Q: What chemical problem does this site pose?

A: The target, a bacterial HTH cro/C1-type domain-containing protein, presents helices and loops where acidic side chains lie among aromatic and aliphatic ones. A binder has to cover the greasy parts without stranding the charges. All structures and outcomes here are computed, and none has been tested by experiment.

Q: The target sequence is: MTREIPLDTPGEILAEEWLGPMGITQYALAKAIDVPARRINEIVQGKRAITADTAVRLGAFFGVDPQSWMNLQTHYDTEQAREKLGDRLIQIRRNGVANESIASLR

The starting minibinder is: SYFELYEKFRYRSYALYPKGEIKAIEELYDEAEEELKKAKTEEEAKKILENLLKRRLEKIEELHKNSKLSKKQYKVRKNNSKKAEEELKKHQ

The predicted pose of the binder on its target:
Amino acid sequence: MTREIPLDTPGEILAEEWLGPMGITQYALAKAIDVPARRINEIVQGKRAITADTAVRLGAFFGVDPQSWMNLQTHYDTEQAREKLGDRLIQIRRNGVANESIASLR
Amino acid sequence: SYFELYEKFRYRSYALYPKGEIKAIEELYDEAEEELKKAKTEEEAKKILENLLKRRLEKIEELHKNSKLSKKQYKVRKNNSKKAEEELKKHQ
């Protein structure tokens, strides 16, 4: 089924929930965590995923669990993949090892 | 649906909580999820989410009172709480 309430991208959350309310520019963030400013800009625009390296740097900077940003990205990517696969997941589950109809017969 | 709204609220909170508080927050969301699975009406589901957001805000205020959040960390979490409350009101 298609999700009726879409998830924001991790970059949208970074910009709108974190940087904006804190009054921190993308440039200031990039400088503070020692990454190229283009990396932050591309994440905010949704053109680049948050990598583990970036996630740990963001966690340290914002004072949150270093893993938390990677979990955000991973959840987003999983939901995007689920939606893209759509009805194909139904057939994959039917063929899967948890389906006793296939495992026990023919 | 209110379950999708719950999922959005949980997702947006993944980066909000200090190390050491994640288990307590996960417990709030897990409890709300189990209640949502049992809800028979949309009014019940809405009240479950209202309670979740209230309890989450209480945790944010507790952290702030105990000096566990800087001013900027508190502001982000308050803003997130306001947005979630507004989205819940609009979701009818």
């Amino acid at each position: 089924m298609t999700r009726e309430i879409p998830l924001d991208t991790p970059g949208e959350i970074l910009a709108e929930e974190w940087l904006g309310p804190m009054g921190i520019t993308q440039y200031a963030l990039a400088k503070a965590i020692d990454v190229p400013a283009r990396r932050i800009n591309e994440i905010v625009q949704g053109k680049r995923a948050i990598t583990a390296d970036t996630a740990v740097r963001l966690g340290a900077f914002f004072g949150v669990d270093p893993q938390s940003w990677m979990n955000l990205q991973t959840h987003y990517d999983t939901e995007q993949a689920r939606e893209k696969l759509g009805d194909r997941l139904i057939q994959i589950r039917r063929n899967g090892v948890a389906n006793e109809s296939i495992a026990s017969l023919r | 649906s209110y379950f999708e709204l719950y999922e959005k609220f949980r997702y947006r909170s993944y980066a909000l909580y200090p190390k050491g508080e994640i288990k307590a927050i996960e417990e709030l969301y897990d409890e709300a999820e189990e209640e949502l699975k049992k809800a028979k009406t949309e009014e019940e589901a809405k009240k479950i989410l209202e309670n979740l957001l209230k309890r989450r805000l209480e945790k944010i205020e507790e952290l702030h009172k105990n000096s566990k959040l800087s001013k900027k960390q508190y502001k982000v979490r308050k803003n997130n709480s306001k947005k979630a409350e507004e989205e819940l009101k609009k979701h009818q």

What happens with arginine in place of the binder's Ile22?

A: The replacement is predicted to be tolerated, with no real gain. In helix 2, isoleucine grazes target Asp65, while arginine forms a salt bridge with it, perhaps too exposed to pay off. The starting design remains the parent sequence, on which each round builds until another surpasses it.

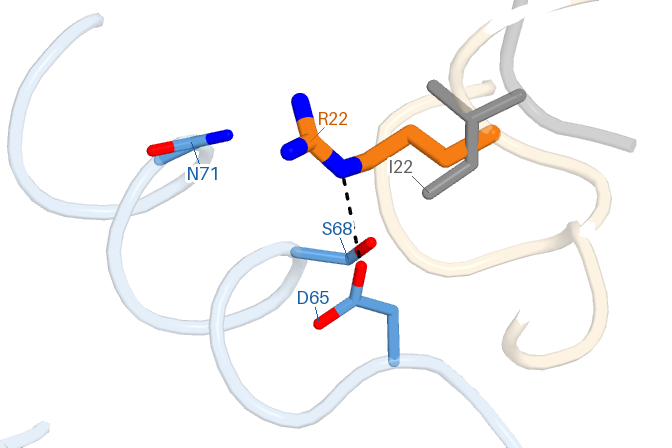
Arginine in place of Ile22 near target Asp65, with the old side chain gray, the new one orange and target residues blue. Only one of the repeated predictions is pictured each time, with dashes for its possible hydrogen bonds; the text follows the consensus of the predictions, so the two can differ.

Q: And glutamine in place of Ala15, with serine in place of Lys83?

A: Predicted affinity holds steady, so neither is kept. Loop residue 15 already touches target Trp18 and Trp69, and glutamine also reaches Ser68 and Leu72. Serine gives up helix 4's salt bridge to target Glu17, so gain and loss may cancel.

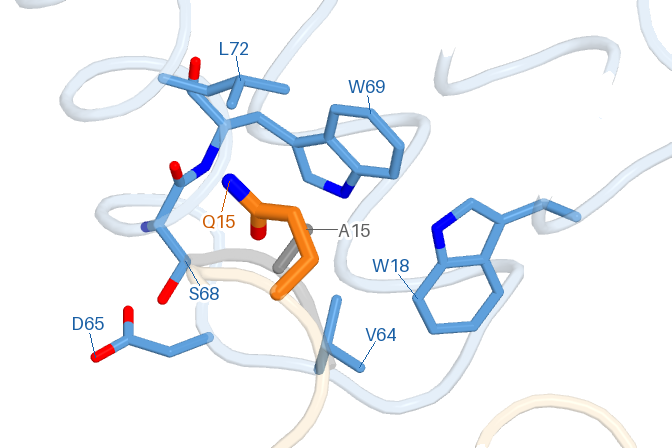
Glutamine in place of Ala15, with target Trp18, Ser68, Trp69 and Leu72.

Q: What about tyrosine in place of Glu4, proline in place of Glu7, lysine in place of Leu16 and leucine in place of Lys19?

A: The calculation strongly disfavors the set, which is dropped, and finds no reliable binding arrangement. In the parent, Glu4 hydrogen-bonds to the target's backbone, Glu7 pairs with target Arg3 and Leu16 rests against target Trp18. Proline could also distort helix 1, but blame cannot be assigned.

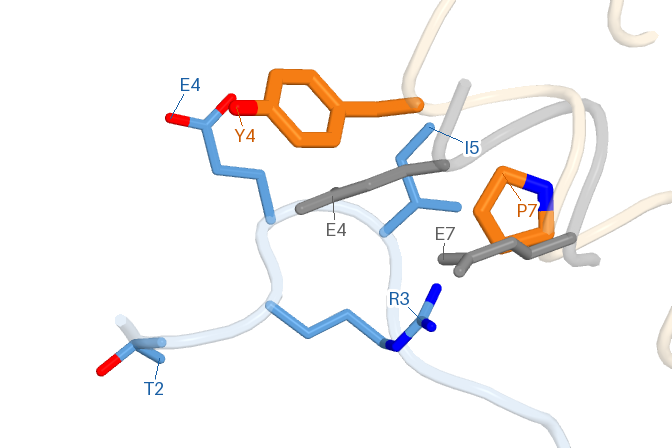
Tyrosine in place of Glu4 and proline in place of Glu7, laid onto the parent's pose beside target Arg3, Glu4 and Ile5.

Q: Alanine in place of Tyr14, and phenylalanine in place of His91?

A: Predicted affinity is about the same, and the parent stays. Alanine sheds most of tyrosine's contact with target Asn71, Leu72 and His75, while phenylalanine, near the binder's end, settles against target Ile5. One may offset the other.

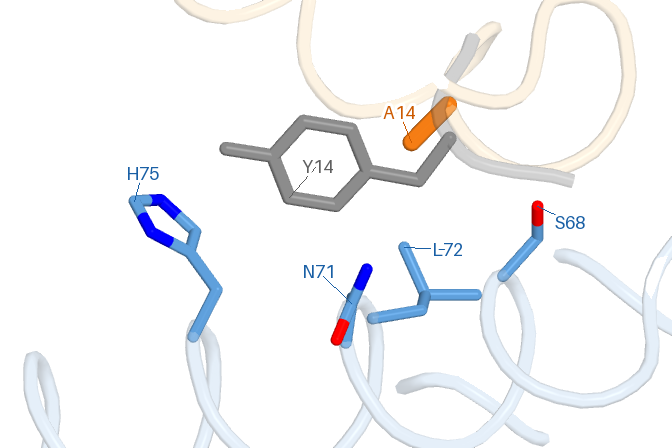
Alanine in place of Tyr14, with target Ser68, Asn71, Leu72 and His75.

Q: Valine in place of Leu5, and lysine in place of Arg12?

A: Both together are predicted to be tolerated, though not adopted. The shorter valine only brushes target Ile5, but lysine preserves arginine's salt bridges from helix 1 to target Asp8 and Glu17. Either cation seems to suit that acidic patch.

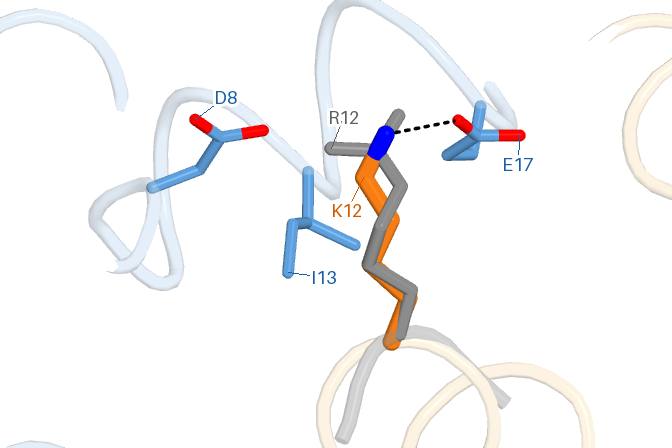
Lysine in place of Arg12, with target Asp8, Ile13 and Glu17.

Q: Histidine in place of Lys19, with phenylalanine in place of Arg77?

A: The calculation has no clear preference, so the parent stands. Like lysine, histidine only skims the target's Asp65 loop. Phenylalanine gains contact with target Trp18, but the binder's Ala15 loses it, and helix 4 loses packing against target Pro21.

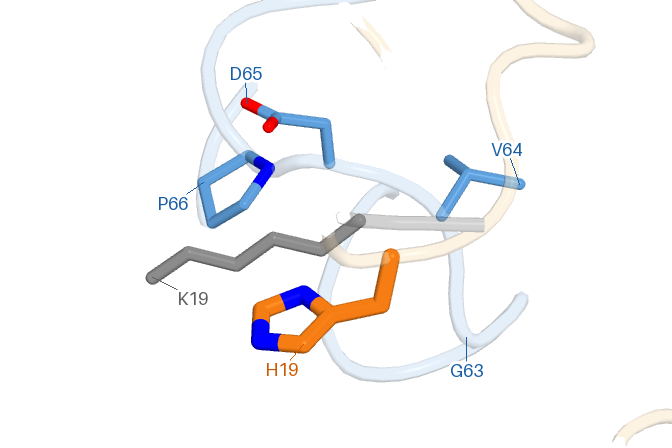
Histidine in place of Lys19, beside target Gly63, Val64, Asp65 and Pro66.

Q: Glutamate in place of Leu5, glutamine in place of Glu7, arginine in place of Ala15 and arginine in place of Lys75?

A: This combination is predicted to be very damaging, yields no trustworthy complex and is discarded. It puts charges where the parent meets hydrophobic target Ile5, Trp18 and Trp69, and removes the charge facing target Arg3. Any of these could contribute.

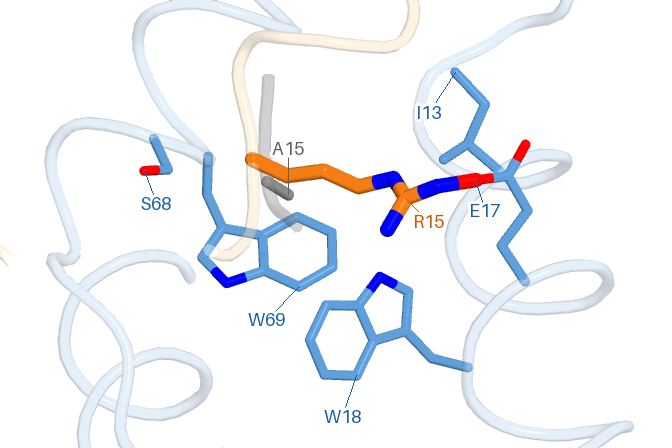
Arginine in place of Ala15, with target Ile13, Trp18 and Trp69.

Q: Lysine in place of Pro18, and leucine in place of Ile22?

A: Predicted affinity increases, and this becomes the parent sequence. The contacts do not explain why: loop residue 18 hardly meets target Gly63 either way, and leucine finds no lasting partner.

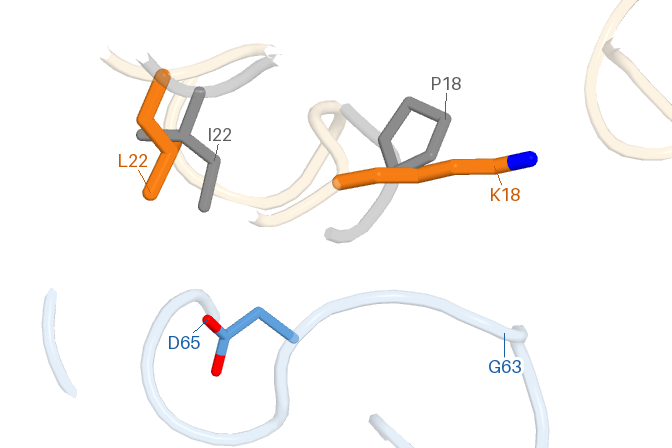
Lysine in place of Pro18 and leucine in place of Ile22, near target Gly63 and Asp65.

Q: Methionine in place of Tyr14?

A: It is predicted to strengthen binding and is carried forward. Methionine keeps contact with target Leu72 and His75 and adds Asn71, although the backbone hydrogen bond to target Ser68 goes. A flexible nonpolar chain may fit this helical surface better than a rigid ring.

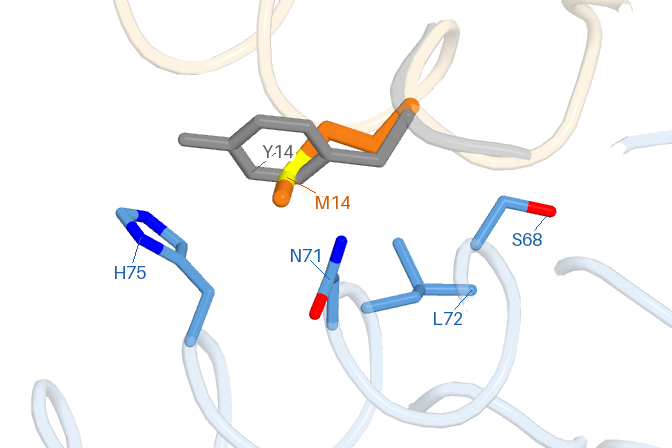
Methionine in place of Tyr14, with target Asn71, Leu72 and His75.

Q: Asparagine in place of Met14, with aspartate in place of Lys19?

A: Predicted affinity decreases sharply, and the parent is retained. Asparagine restores the backbone bond to target Ser68 but loses Asn71 and His75. Aspartate sets a negative charge beside target Asp65, so repulsion and lost packing are both plausible causes.

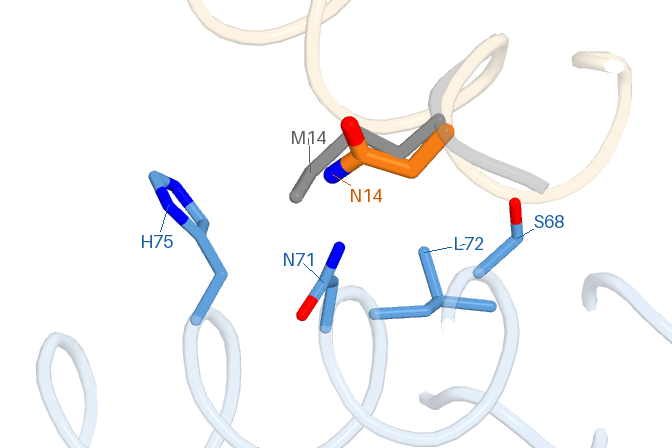
Asparagine in place of Met14, with target Ser68, Asn71, Leu72 and His75.

Q: Asparagine in place of Tyr11?

A: The calculation favors it, giving a new parent. Tyrosine spans target Leu7, Ile13, Leu72, His75 and Tyr76 and bonds to Asp8's backbone, whereas asparagine keeps only Leu72. The binder's Met14 trades its packing for a backbone bond to target Ser68, and Ala15 gains one to target Trp18. Removing bulk may let the end of helix 1 seat differently.

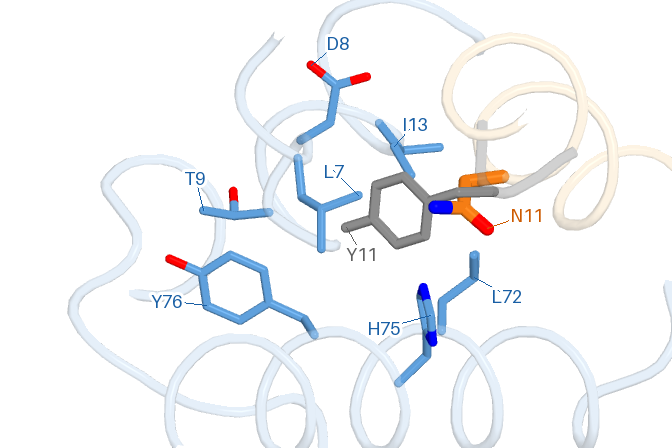
Asparagine in place of Tyr11, with target Leu7, Ile13, Leu72, His75 and Tyr76.

Q: Histidine in place of Ser1, and glutamine in place of Arg12?

A: The pair is predicted to weaken binding greatly and is set aside. Glutamine hydrogen-bonds to target Asp8 but cannot replace the salt bridge to Glu17. Histidine also loses residue 1's backbone bond to target Glu4, so the lost charge is only one suspect.

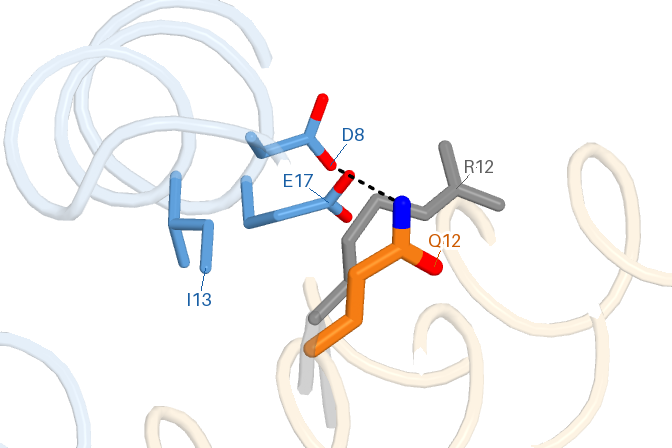
Glutamine in place of Arg12, with target Asp8, Ile13 and Glu17.

Q: Histidine in place of Glu4, glycine in place of Glu7, aspartate in place of Asn11 and glutamate in place of Lys18?

A: Predicted affinity decreases steeply, so none is kept. Histidine loses the bonds to the target's backbone, glycine forfeits the bridge to target Arg3, and aspartate loosens from target Leu72. Glutamate's new contacts with target Val64 and Asp65 apparently cannot compensate.

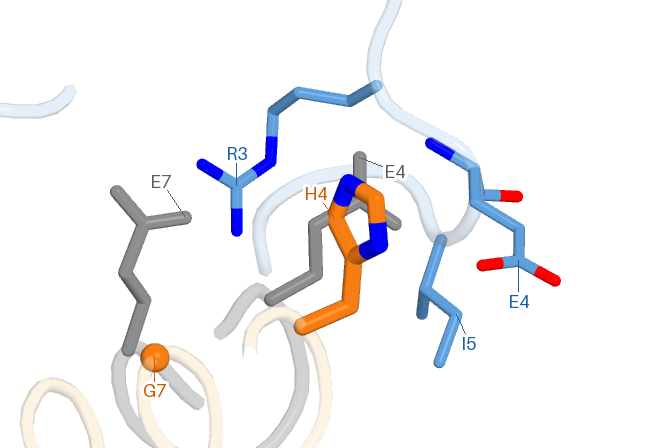
Histidine in place of Glu4 and glycine in place of Glu7, with target Arg3, Glu4 and Ile5.

Q: Tyrosine in place of Ser1, and tryptophan in place of Tyr17?

A: These are heavily disfavored by the calculation, which cannot place the binder with any certainty, and the parent stays. Both original residues make backbone hydrogen bonds, to target Glu4 and Asp65 respectively. Larger rings might disturb either.

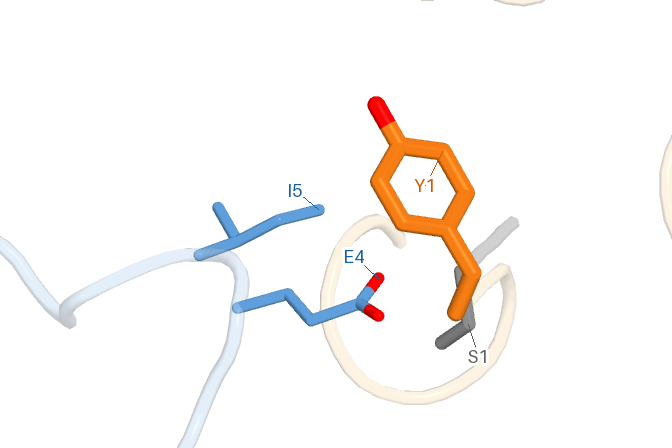
Tyrosine in place of Ser1, near target Glu4 and Ile5.

Q: Isoleucine in place of Ala15, and tyrosine in place of His91?

A: Together they are predicted to be advantageous, and both enter the parent. Isoleucine keeps alanine's contacts with target Trp18 and Trp69 and adds Ile13, Ser68 and Leu72, seemingly filling a largely hydrophobic hollow. Tyrosine turns a glancing contact into packing against target Glu4 and Ile5, plus a hydrogen bond to that glutamate. Their shares cannot be separated.

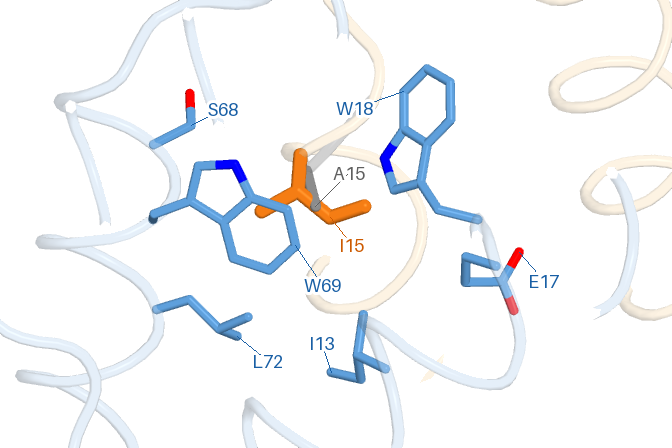
Isoleucine in place of Ala15, with target Ile13, Trp18, Ser68, Trp69 and Leu72.

Q: Proline in place of Lys72?

A: It is predicted to be severely damaging and is rejected. Either residue only grazes target Met22, yet the binder's Ile15 and Leu16 lose their hold on target Trp18. Proline, lacking a backbone NH, may disturb helix 4 and shift that loop.

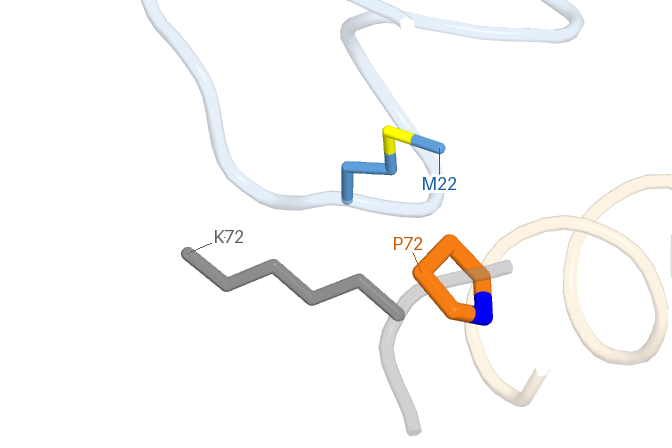
Proline in place of Lys72, near target Met22.

Q: Leucine in place of Tyr17?

A: Predicted affinity decreases markedly, leaving the parent unchanged. This loop residue loses its backbone bond to target Asp65, and Ile15 loses its bond to target Trp18. Tyrosine's particular shape may hold the loop in position.

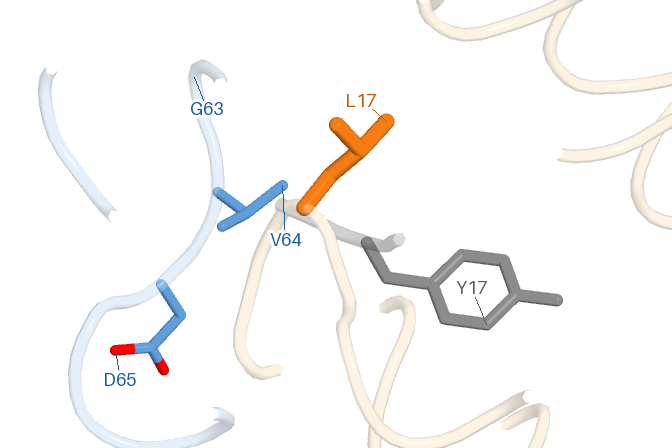
Leucine in place of Tyr17, beside target Gly63, Val64 and Asp65.

Q: Alanine in place of Arg12, and glycine in place of Lys83?

A: This is predicted to weaken binding drastically, with no dependable complex, and is not kept. Both salt bridges to target Glu17 are removed. Since serine was tolerated at 83, Arg12 seems the greater loss, though glycine could also loosen helix 4.

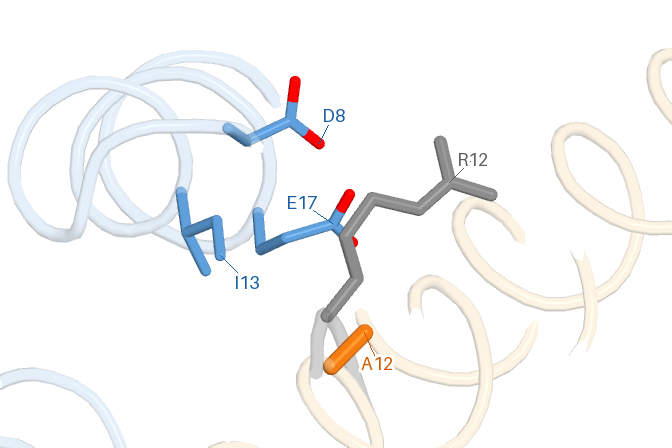
Alanine in place of Arg12, laid onto the parent's pose with target Asp8, Ile13 and Glu17.

Q: Glutamate in place of Phe3, arginine in place of Lys8, proline in place of Lys23 and glutamate in place of His64?

A: Predicted affinity increases, and all are kept. Arginine maintains lysine's salt bridge to target Asp8, while the other positions stay clear of the target. The binder's Arg12 now also pairs with Asp8, and its Glu7 reaches target Leu7 and His75. No single replacement can be credited.

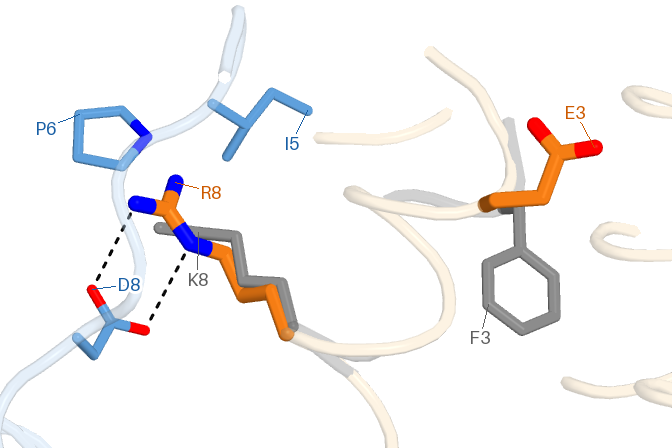
Arginine in place of Lys8 and glutamate in place of Phe3, with target Ile5, Pro6 and Asp8.

Q: Which design is best overall?

A: That one, with a confidently modelled interface and predicted binding far better than at the start. Its sequence is: SYEELYERFRNRSMILYKKGELPAIEELYDEAEEELKKAKTEEEAKKILENLLKRRLEKIEELEKNSKLSKKQYKVRKNNSKKAEEELKKYQ

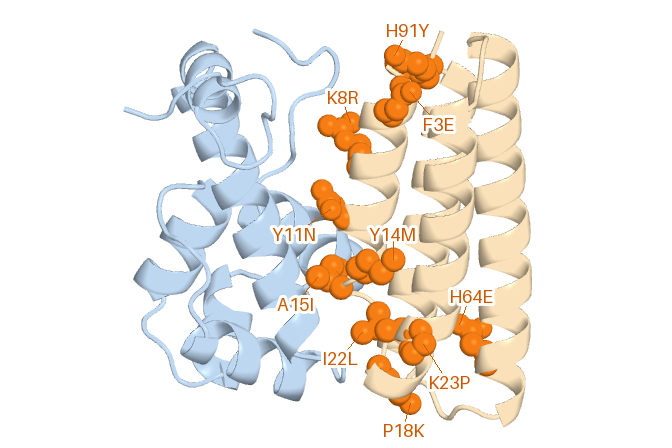
The whole final complex, with the target pale blue, the binder pale orange and side chains that differ from the start as orange spheres.

Q: What does this target want from a binder?

A: The predictions favor positive charge at binder positions 8 and 12, facing target Asp8, Glu16 and Glu17, with Lys83 as apparently dispensable support. They favor hydrophobic Ile15 and Leu16 around target Trp69 and Trp18, asparagine over tyrosine at 11, methionine at 14, and Tyr17 in the loop that bonds to target Asp65. The binder's Glu4, Glu7 and Tyr91 hold the target's N-terminal stretch, while helix 4 covers target Trp18, Pro21 and Met22.

They disfavor proline at 72 and leucine at 17. On the less certain evidence of combined replacements, they also advise against removing the charge at 7 or 12, enlarging Ser1, or putting an acid at 19, beside target Asp65.